Researcher: The target is a DUF2513 domain-containing protein from Pseudomonadota, possibly just one domain of it, and the binder is a 90-residue minibinder.

Target sequence: MDNIDFFNRLTLTVFENLYSSFPTPVDVDVKKLAMDVIPQDAELDETWNSLQAAEDAIDFLAQEGFLTHKGTYLEGGTYMQARLTLKGLAILGSPASLDEKRTLIDGIRSALSGGAKGVGSELVKQLTQKAFAAAVAAGPALIAQLTK

Starting binder sequence: SEKLRKQSKKFMKNLPDADVILEIIDKPIKYHKNEIEKLKNSEDPDSEENVKKIEKHERILKSYLEAKPVAEELKKELEEEEAEKEKKNN

In silico complex, binder last:
């Protein structure tokens, strides 16, 4: 599994987890979520590298404004009181396309229903790209709508 | 295998609890054992392709089996630390 495919699958899993608990902040055991993404046939070194990268993925999503958290426990691997930001919530709750009733989060939940490992790489890529493209494009428009 | 042991200890120190350590090690062990059994019971277990698949699974399984005692040692240390913390707080 390449690093981008791992990141995309982990991102969708995290988004679904936090959307389901919103507005309640929850502790996120990132290494446990990563084990749902790591291939069953992964070599030991590959497994360790992916668990290391899982923390970097959460840090990136927080830096890009999708979620907040209050840090990690001293042991690491669990992010305290994680919750979607208004930006993250609005993006995931928006329609997947202009003329579609289904939201992006509905598509993510449907894709993940058989587990994060079983989703095709192209669908995972498309869903993740839609979320990030919406974040880039929709920020100013969402603010304008809220302030009219 | 000293390199493998050192690397395993480094990553396991950052795990949040003993149950996560078990999942990281025991799930792959179970998976590879099951895959080897399936291949040995397949229609053509001695084909060059299936022999190579069995050998790959056996190599990976060995790595996880070598890491398991390290994981069990760290789990025991984590549990002892939690027990002392409980006594101190009570």
């Amino acid at each position: 599994m390449d690093n981008i495919d791992f990141f995309n699958r982990l991102t969708l899993t995290v988004f679904e987890n936090l959307y389901s608990s919103f507005p309640t902040p929850v502790d996120v055991d990132v290494k446990k979520l990563a084990m749902d993404v790591i291939p069953q046939d992964a070599e030991l070194d590959e497994t360790w590298n992916s668990l290391q990268a899982a923390e970097d993925a959460i840090d990136f999503l927080a830096q890009e404004g999708f979620l907040t958290h209050k840090g990690t426990y001293l042991e690491g691997g669990t992010y305290m009181q994680a919750r979607l930001t208004l930006k993250g919530l609005a993006i995931l709750g928006s329609p997947a396309s202009l003329d579609e009733k289904r939201t992006l989060i509905d598509g993510i939940r449907s894709a993940l229903s058989g587990g994060a490992k079983g989703v095709g790489s192209e669908l995972v890529k498309q869903l993740t790209q839609k979320a990030f493209a919406a974040a880039v494009a929709a920020g100013p428009a969402l603010i304008a709508q809220l302030t009219k | 295998s000293e390199k493998l042991r050192k690397q395993s200890k480094k990553f396991m120190k950052n795990l949040p609890d003993a149950d996560v350590i078990l999942e990281i090690i025991d799930k792959p062990i179970k998976y590879h054992k099951n895959e080897i059994e399936k291949l040995k019971n397949s229609e053509d277990p001695d084909s060059e392709e299936n022999v190579k698949k069995i050998e790959k699974h056996e190599r990976i399984l060995k790595s996880y089996l070598e890491a398991k005692p390290v994981a069990e040692e760290l789990k025991k240390e984590l549990e002892e630390e939690e027990a002392e913390k409980e006594k101190k707080n009570n």

What does the site look like?

Modeller: The target's helices present Lys31, Lys32, Met35, Leu44, Trp48 and Leu51, beside loops carrying Asp29, Gln40 to Glu43, and Tyr73 to Thr78. Initially, the binder's first helix rests on target Leu44 and Trp48, its second reaches from Lys31 to Asp41, and its third lies against Glu43 and Leu44. Every structure and binding outcome here is computed rather than measured.

Researcher: Could the binder substitutions His32Met and Tyr64Gln weaken the interaction?

Modeller: Yes, they are predicted to weaken it. Binder His32 lies against target Asp41, while binder Tyr64 covers target Glu43 and Leu44 and hydrogen bonds to Thr47 and the Ala42 backbone. Glutamine may be too short for that job, but this design has no reliable pose, and either substitution could be responsible.

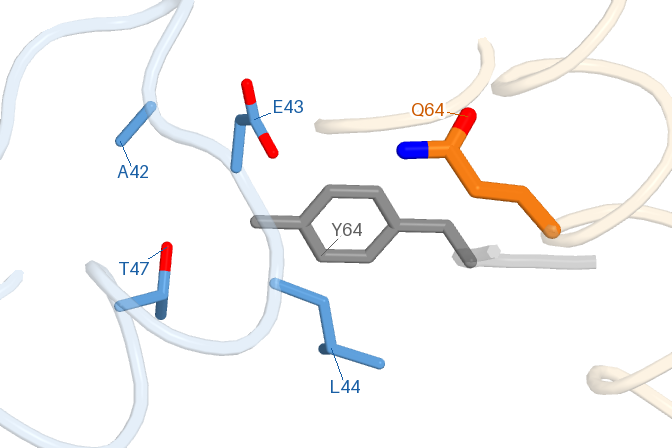
Tyr64Gln on the earlier pose near Ala42, Glu43, Leu44 and Thr47, with the old side chain gray, the new one orange and target residues blue. Throughout, dashed lines are the polar contacts of just the one model drawn; a bond that most other predictions lack is treated as absent in the text.

Researcher: Is Phe11Gln with Asn14Asp better, worse or a tie?

Modeller: Better in the prediction, so this becomes the running best. Binder Gln11 sits against target Trp48 as the phenylalanine does, and binder Ser8 now touches and hydrogen bonds to that tryptophan. Binder Asp14 still only grazes target Glu75 to Gly77, and now Lys31 too. The credit can't be divided.

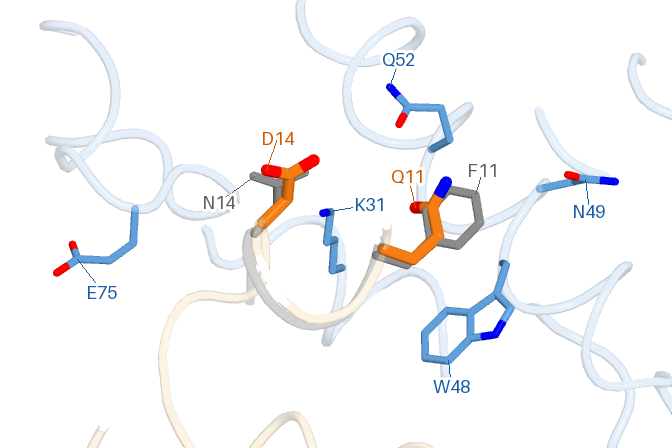
Asn14Asp and Phe11Gln with target Lys31, Trp48, Asn49, Gln52 and Glu75.

Researcher: Would you call Asp14Asn with Pro28Ala affinity-enhancing, affinity-reducing or neutral?

Modeller: Affinity-enhancing, as modelled, and both carry forward. The restored Asn14 only brushes target Gln52, and binder position 28 makes no steady contact either way. Binder Leu15, Ile21 and Ala67 gain contact with target Leu51, Trp48 and Leu44, respectively, while binder Gln7, Ser8 and Ile24 leave Trp48. Removing a proline may relax the second helix, though that isn't tested alone.

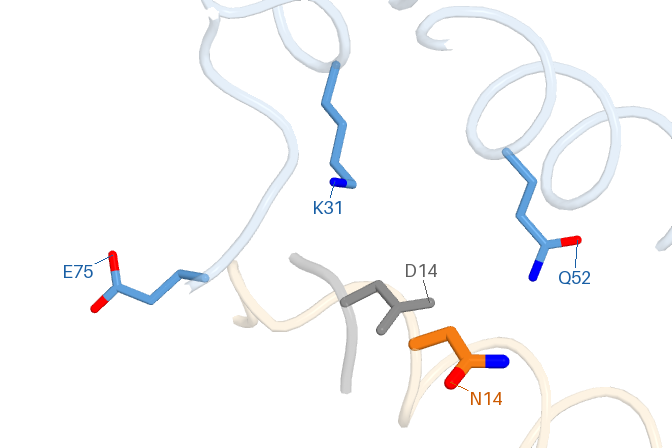
Asp14Asn with target Lys31, Gln52 and Glu75.

Researcher: Tell me whether Ile21Val with Tyr31Ser binds better or worse than the running best.

Modeller: Much worse by prediction. Binder Ile21 meets target Trp48, and binder Tyr31 lies across target Gln40 and Asp41. Both replacements are smaller and may leave gaps, but no trustworthy pose emerges to show it.

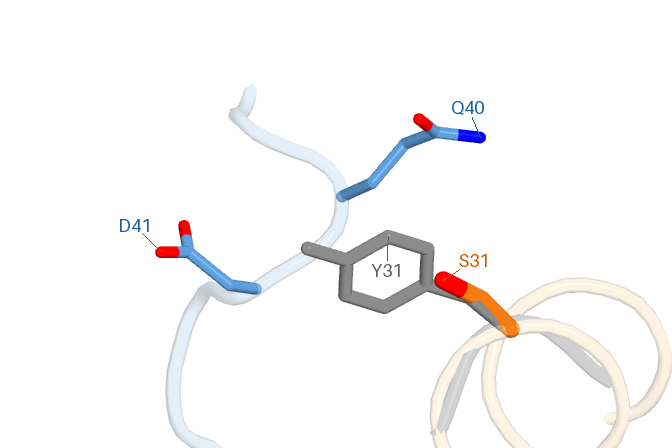
Tyr31Ser on the earlier pose, with target Gln40 and Asp41.

Researcher: Could Gln11Glu with Tyr64Phe weaken binding?

Modeller: Yes, a large loss is expected. Glutamate puts a charge where binder Gln11 meets target Trp48, and phenylalanine lacks the hydroxyl for hydrogen bonding to target Ala42 and Thr47. Either could matter, and the pose is uncertain.

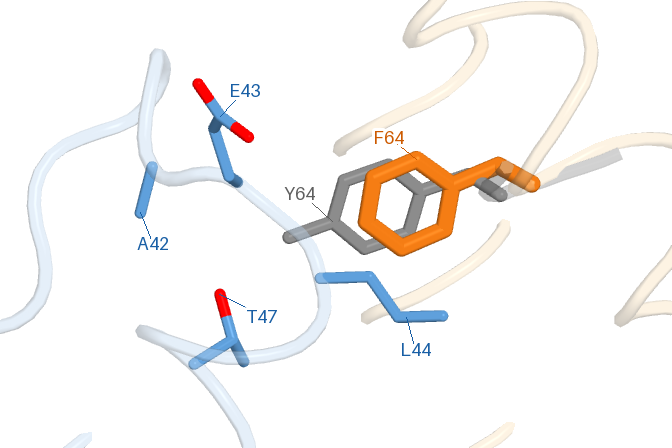
Tyr64Phe on the earlier pose, with target Ala42, Glu43, Leu44 and Thr47.

Researcher: How would you tag His32Phe with Ser63Ala: better, worse or tie?

Modeller: Far worse, as computed. Binder His32 loses its polar ring nitrogens beside target Asp41, and binder Ser63 its hydroxyl beside target Leu44. With no dependable pose, this design can't separate those effects.

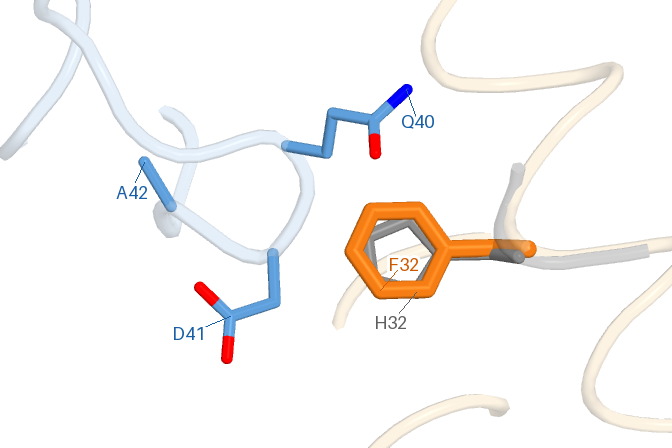
His32Phe on the earlier pose, with target Gln40, Asp41 and Ala42.

Researcher: Does Ile60Met enhance affinity, reduce it or leave it alone?

Modeller: It sharply reduces predicted affinity. Binder Ile60, in the third helix, sits against target Glu43. Methionine is also hydrophobic but longer and more flexible, and the binder no longer docks convincingly, which suggests shape matters here.

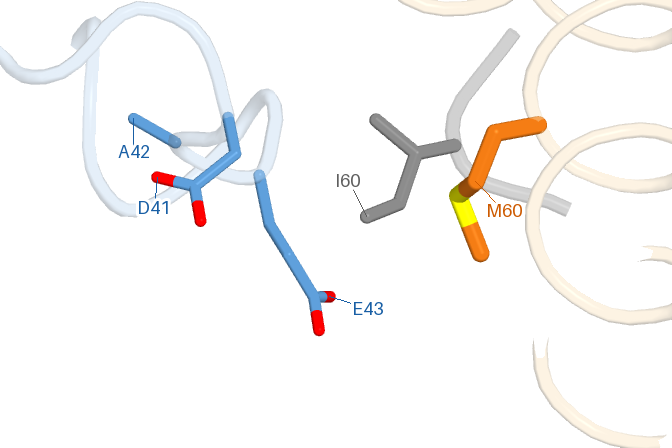
Ile60Met on the earlier pose, with target Asp41, Ala42 and Glu43.

Researcher: Does Ile60Leu leave binding better or worse than the running best?

Modeller: Far worse in the model. Leucine matches isoleucine in size but branches farther from the backbone, and again the pose is unreliable. Perhaps isoleucine's branching suits the space beside target Glu43, though that contact alone doesn't explain such sensitivity.

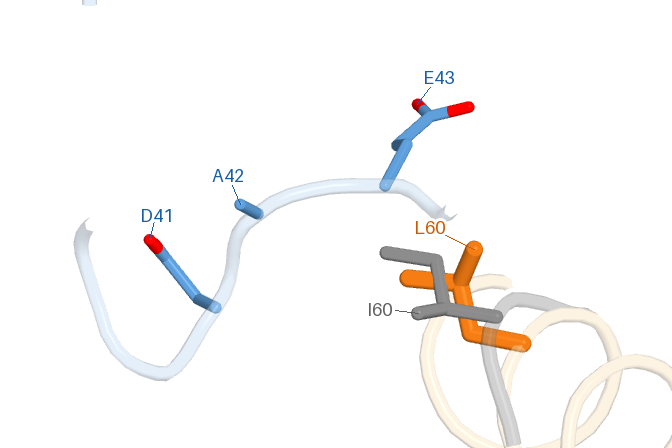
Ile60Leu on the earlier pose, with target Asp41, Ala42 and Glu43.

Researcher: Might Arg59Leu weaken the interaction?

Modeller: Yes, it is predicted to weaken it greatly. Binder Arg59 forms a salt bridge with target Glu43, which leucine cannot replace. Losing that charge pair plausibly explains why no well-defined pose remains.

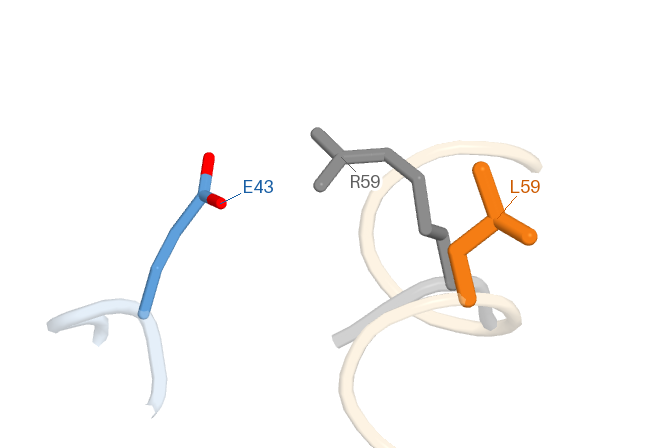
Arg59Leu on the earlier pose, with target Glu43.

Researcher: Better, worse or tie for Pro16Phe with Lys27Phe?

Modeller: Much worse, the model suggests. Binder Pro16 and Lys27, both in the second helix, only skim target Lys31 and Met35, respectively. Bulky rings may fit these edges poorly, but the pose is too uncertain to blame either.

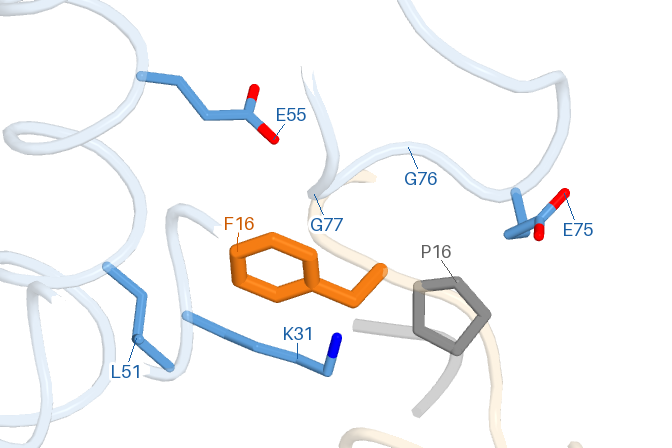
Pro16Phe with target Lys31, Leu51, Glu55, Glu75, Gly76 and Gly77.

Researcher: How do you classify Met12Trp with Asp17His for affinity?

Modeller: Affinity-reducing, by prediction. In a binder loop, Trp12 keeps methionine's contact with target Trp48. Binder Asp17 sits near the like-charged target Asp29, whereas His17 just grazes target Glu75. Relieving that repulsion might be expected to help, so the contacts don't explain the loss.

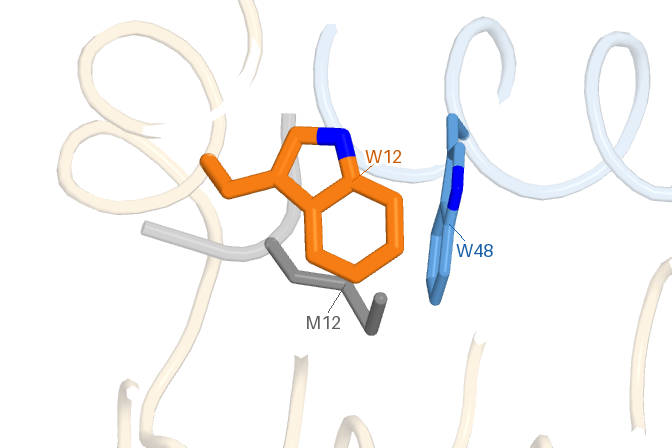
Met12Trp with target Trp48.

Researcher: Is Val20Thr with Ser63Ala better or worse than the running best?

Modeller: Its predicted binding is far worse. Threonine adds a hydroxyl where binder Val20 meets target Lys32, and alanine removes one beside target Leu44. The binder finds no convincing placement.

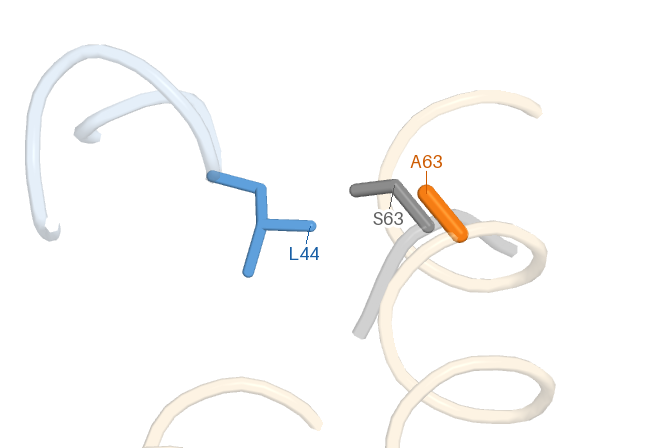
Ser63Ala from the paired substitution, on the earlier pose with target Leu44.

Researcher: Could Ser63Ala alone weaken binding?

Modeller: Yes, severely in the prediction, so it could account for both earlier losses that include it. Alanine ought to suit target Leu44, yet the pose is again unresolved. Binder Ser63's contact with that leucine doesn't reveal why its hydroxyl matters.

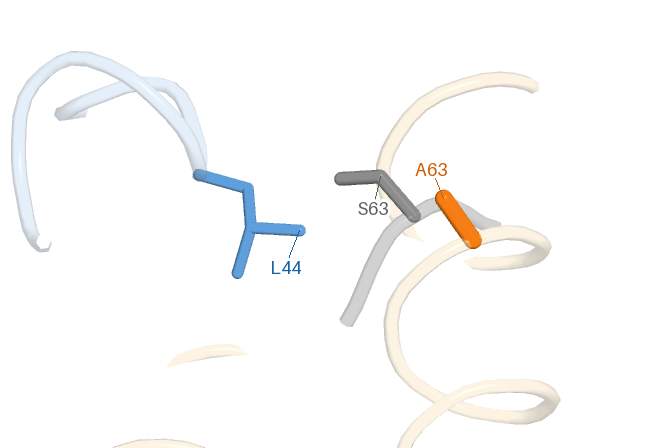
Ser63Ala alone on the earlier pose, with target Leu44.

Researcher: Which tag does Tyr31His get: better, worse or tie?

Modeller: Worse, by a wide computed margin. Binder His31 keeps target Gln40 but loses Asp41. Binder Ser63 also leaves target Leu44, and binder Tyr64 loses target Glu43 and its hydrogen bond to the Ala42 backbone. The larger tyrosine seems to steady this whole region.

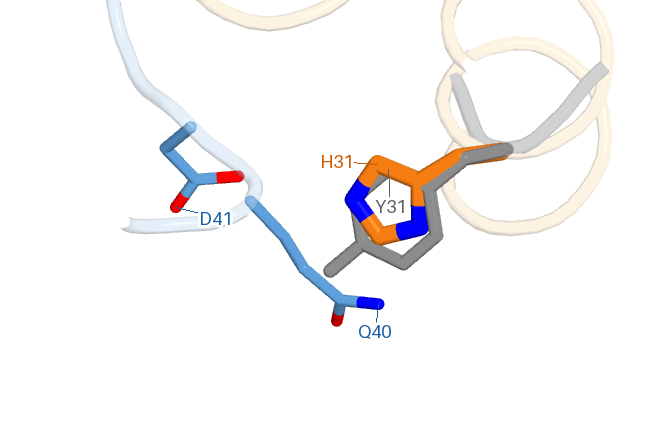
Tyr31His with target Gln40 and Asp41, the old binder laid onto the new pose.

Researcher: Is Tyr64Trp affinity-enhancing, affinity-reducing or neutral?

Modeller: Strongly affinity-reducing, as modelled, with no credible pose. Tryptophan is bulkier and places its hydrogen bond donor differently. Together with the glutamine and phenylalanine designs, this suggests that target Ala42 to Thr47 suits tyrosine's particular combination of ring and hydroxyl.

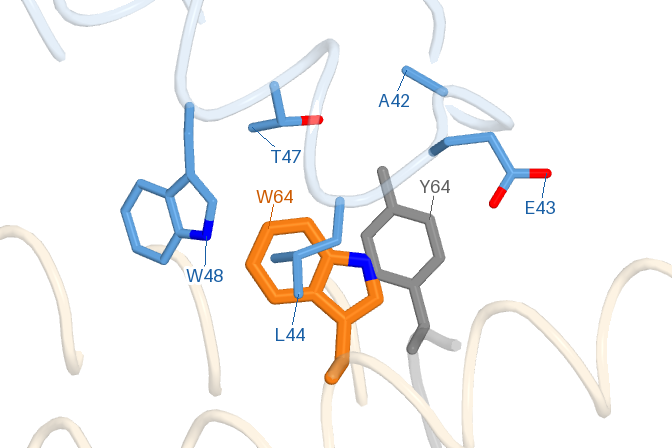
Tyr64Trp with target Ala42, Glu43, Leu44, Thr47 and Trp48.

Researcher: Tell me how Leu4Met with Gln11Lys compares with the running best.

Modeller: It is expected to bind far worse. Binder Leu4 has no steady contact in the running best, while binder Gln11 touches target Trp48. Either charge at position 11 may be unwelcome, but neither is tested alone, and this pose is also uncertain.

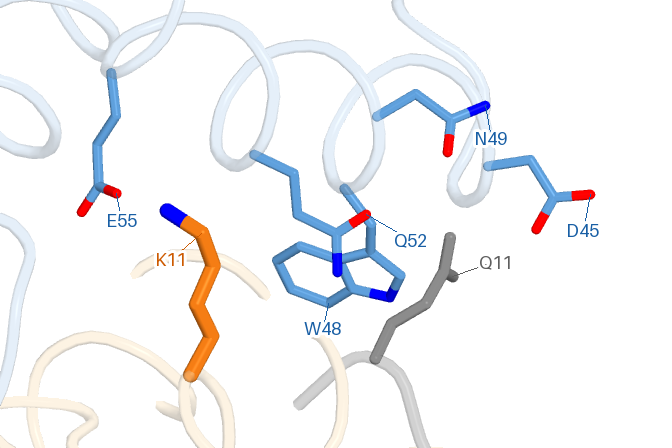
Gln11Lys on the earlier pose, with target Asp45, Trp48, Asn49, Gln52 and Glu55.

Researcher: Could Pro16Lys weaken the interaction?

Modeller: Unlikely; it is predicted to strengthen it greatly, and becomes the running best. Where proline only skims target Lys31, binder Lys16 forms a salt bridge with target Asp29 and lies against Tyr73 and Thr78. The pose shifts: binder Gln7 and Ser8 regain target Trp48, and binder Gln11 hydrogen bonds to target Lys31. Binder Met12 and Ile25 leave Trp48, and binder Leu15 leaves target Leu51. Lysine probably suits this spot by pairing a positive tip with a slender stem, which phenylalanine lacks.

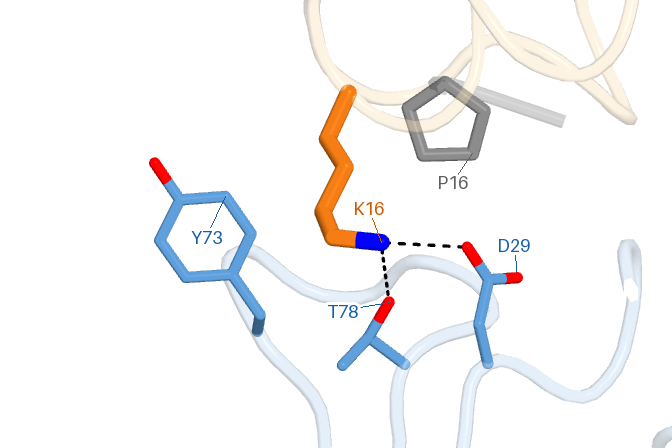
Pro16Lys with target Asp29, Tyr73 and Thr78, the old binder laid onto the new pose.

Researcher: Is Asp17Gln with Ile60Asn better, worse or tied?

Modeller: Worse, by prediction. Binder Asp17 now touches target Lys31 and Gly76 and hydrogen bonds to the Gly77 backbone. Gln17 keeps Lys31 but bonds to the Gly76 backbone instead, while binder Lys13 loses Gly76 and binder Asn14 loses target Tyr73. Binder Asn60 still touches target Glu43. The longer glutamine may disturb the fit against the loop, though losing isoleucine's shape could also contribute.

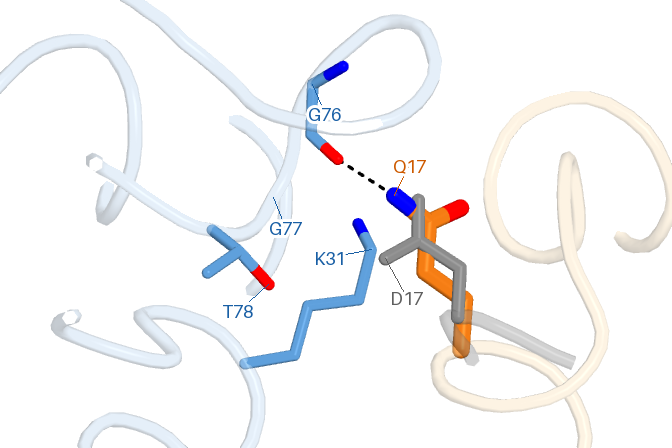
Asp17Gln with target Lys31, Gly76, Gly77 and Thr78.

Researcher: How would you classify Val20Thr alone?

Modeller: Neutral in the model, so the running best stays. Binder Val20 touches target Lys31 and Lys32, while Thr20 keeps only Lys31. Threonine's similar shape probably makes it tolerable.

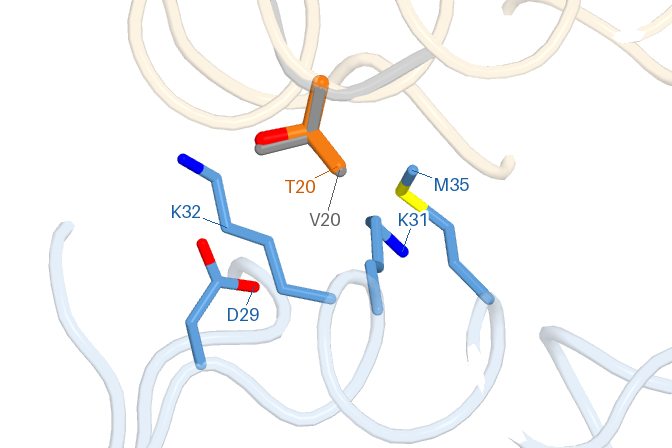
Val20Thr with target Asp29, Lys31, Lys32 and Met35.

Researcher: Which design is best overall?

Modeller: The one carrying Phe11Gln, Pro16Lys and Pro28Ala. Its modelled interface is confident, and its predicted binding is far better than the starting design's.

Final binder sequence: SEKLRKQSKKQMKNLKDADVILEIIDKAIKYHKNEIEKLKNSEDPDSEENVKKIEKHERILKSYLEAKPVAEELKKELEEEEAEKEKKNN

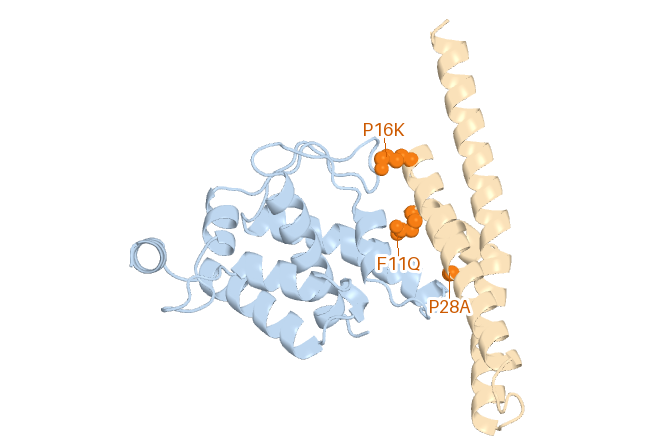
The final complex, with the target pale blue, the binder pale orange and side chains that differ from the start as orange spheres.

Researcher: What does this target want from a binder?

Modeller: At one end, the predictions favor a long, positive side chain at binder position 16, with lysine reaching target Asp29, Tyr73 and Thr78. Beside it, the short, polar binder residues Asn14 and Asp17 hydrogen bond to the backbone of that Tyr73 loop.

In the middle, binder Gln7, Ser8, Gln11 and Ile21 surround target Trp48. Binder Ile24 supplies hydrophobic contact with target Met35 and Leu51, and binder Glu23 pairs with target Lys32. Binder position 20 accepts valine or threonine.

At the other end, they favor binder Tyr31 against target Gln40 and Asp41, Arg59 and Ile60 against target Glu43, and Ser63 against target Leu44. Binder Tyr64 offers both a ring for packing and a hydroxyl for target Ala42 and Thr47.

They argue against shrinking binder Tyr31, removing Arg59's charge, or making even conservative substitutions at 60, 63 and 64. Less certainly, because the evidence comes from paired substitutions, they disfavor a charge at binder position 11, added aromatic bulk at 12, 16 or 27, and replacing Asp17 or His32.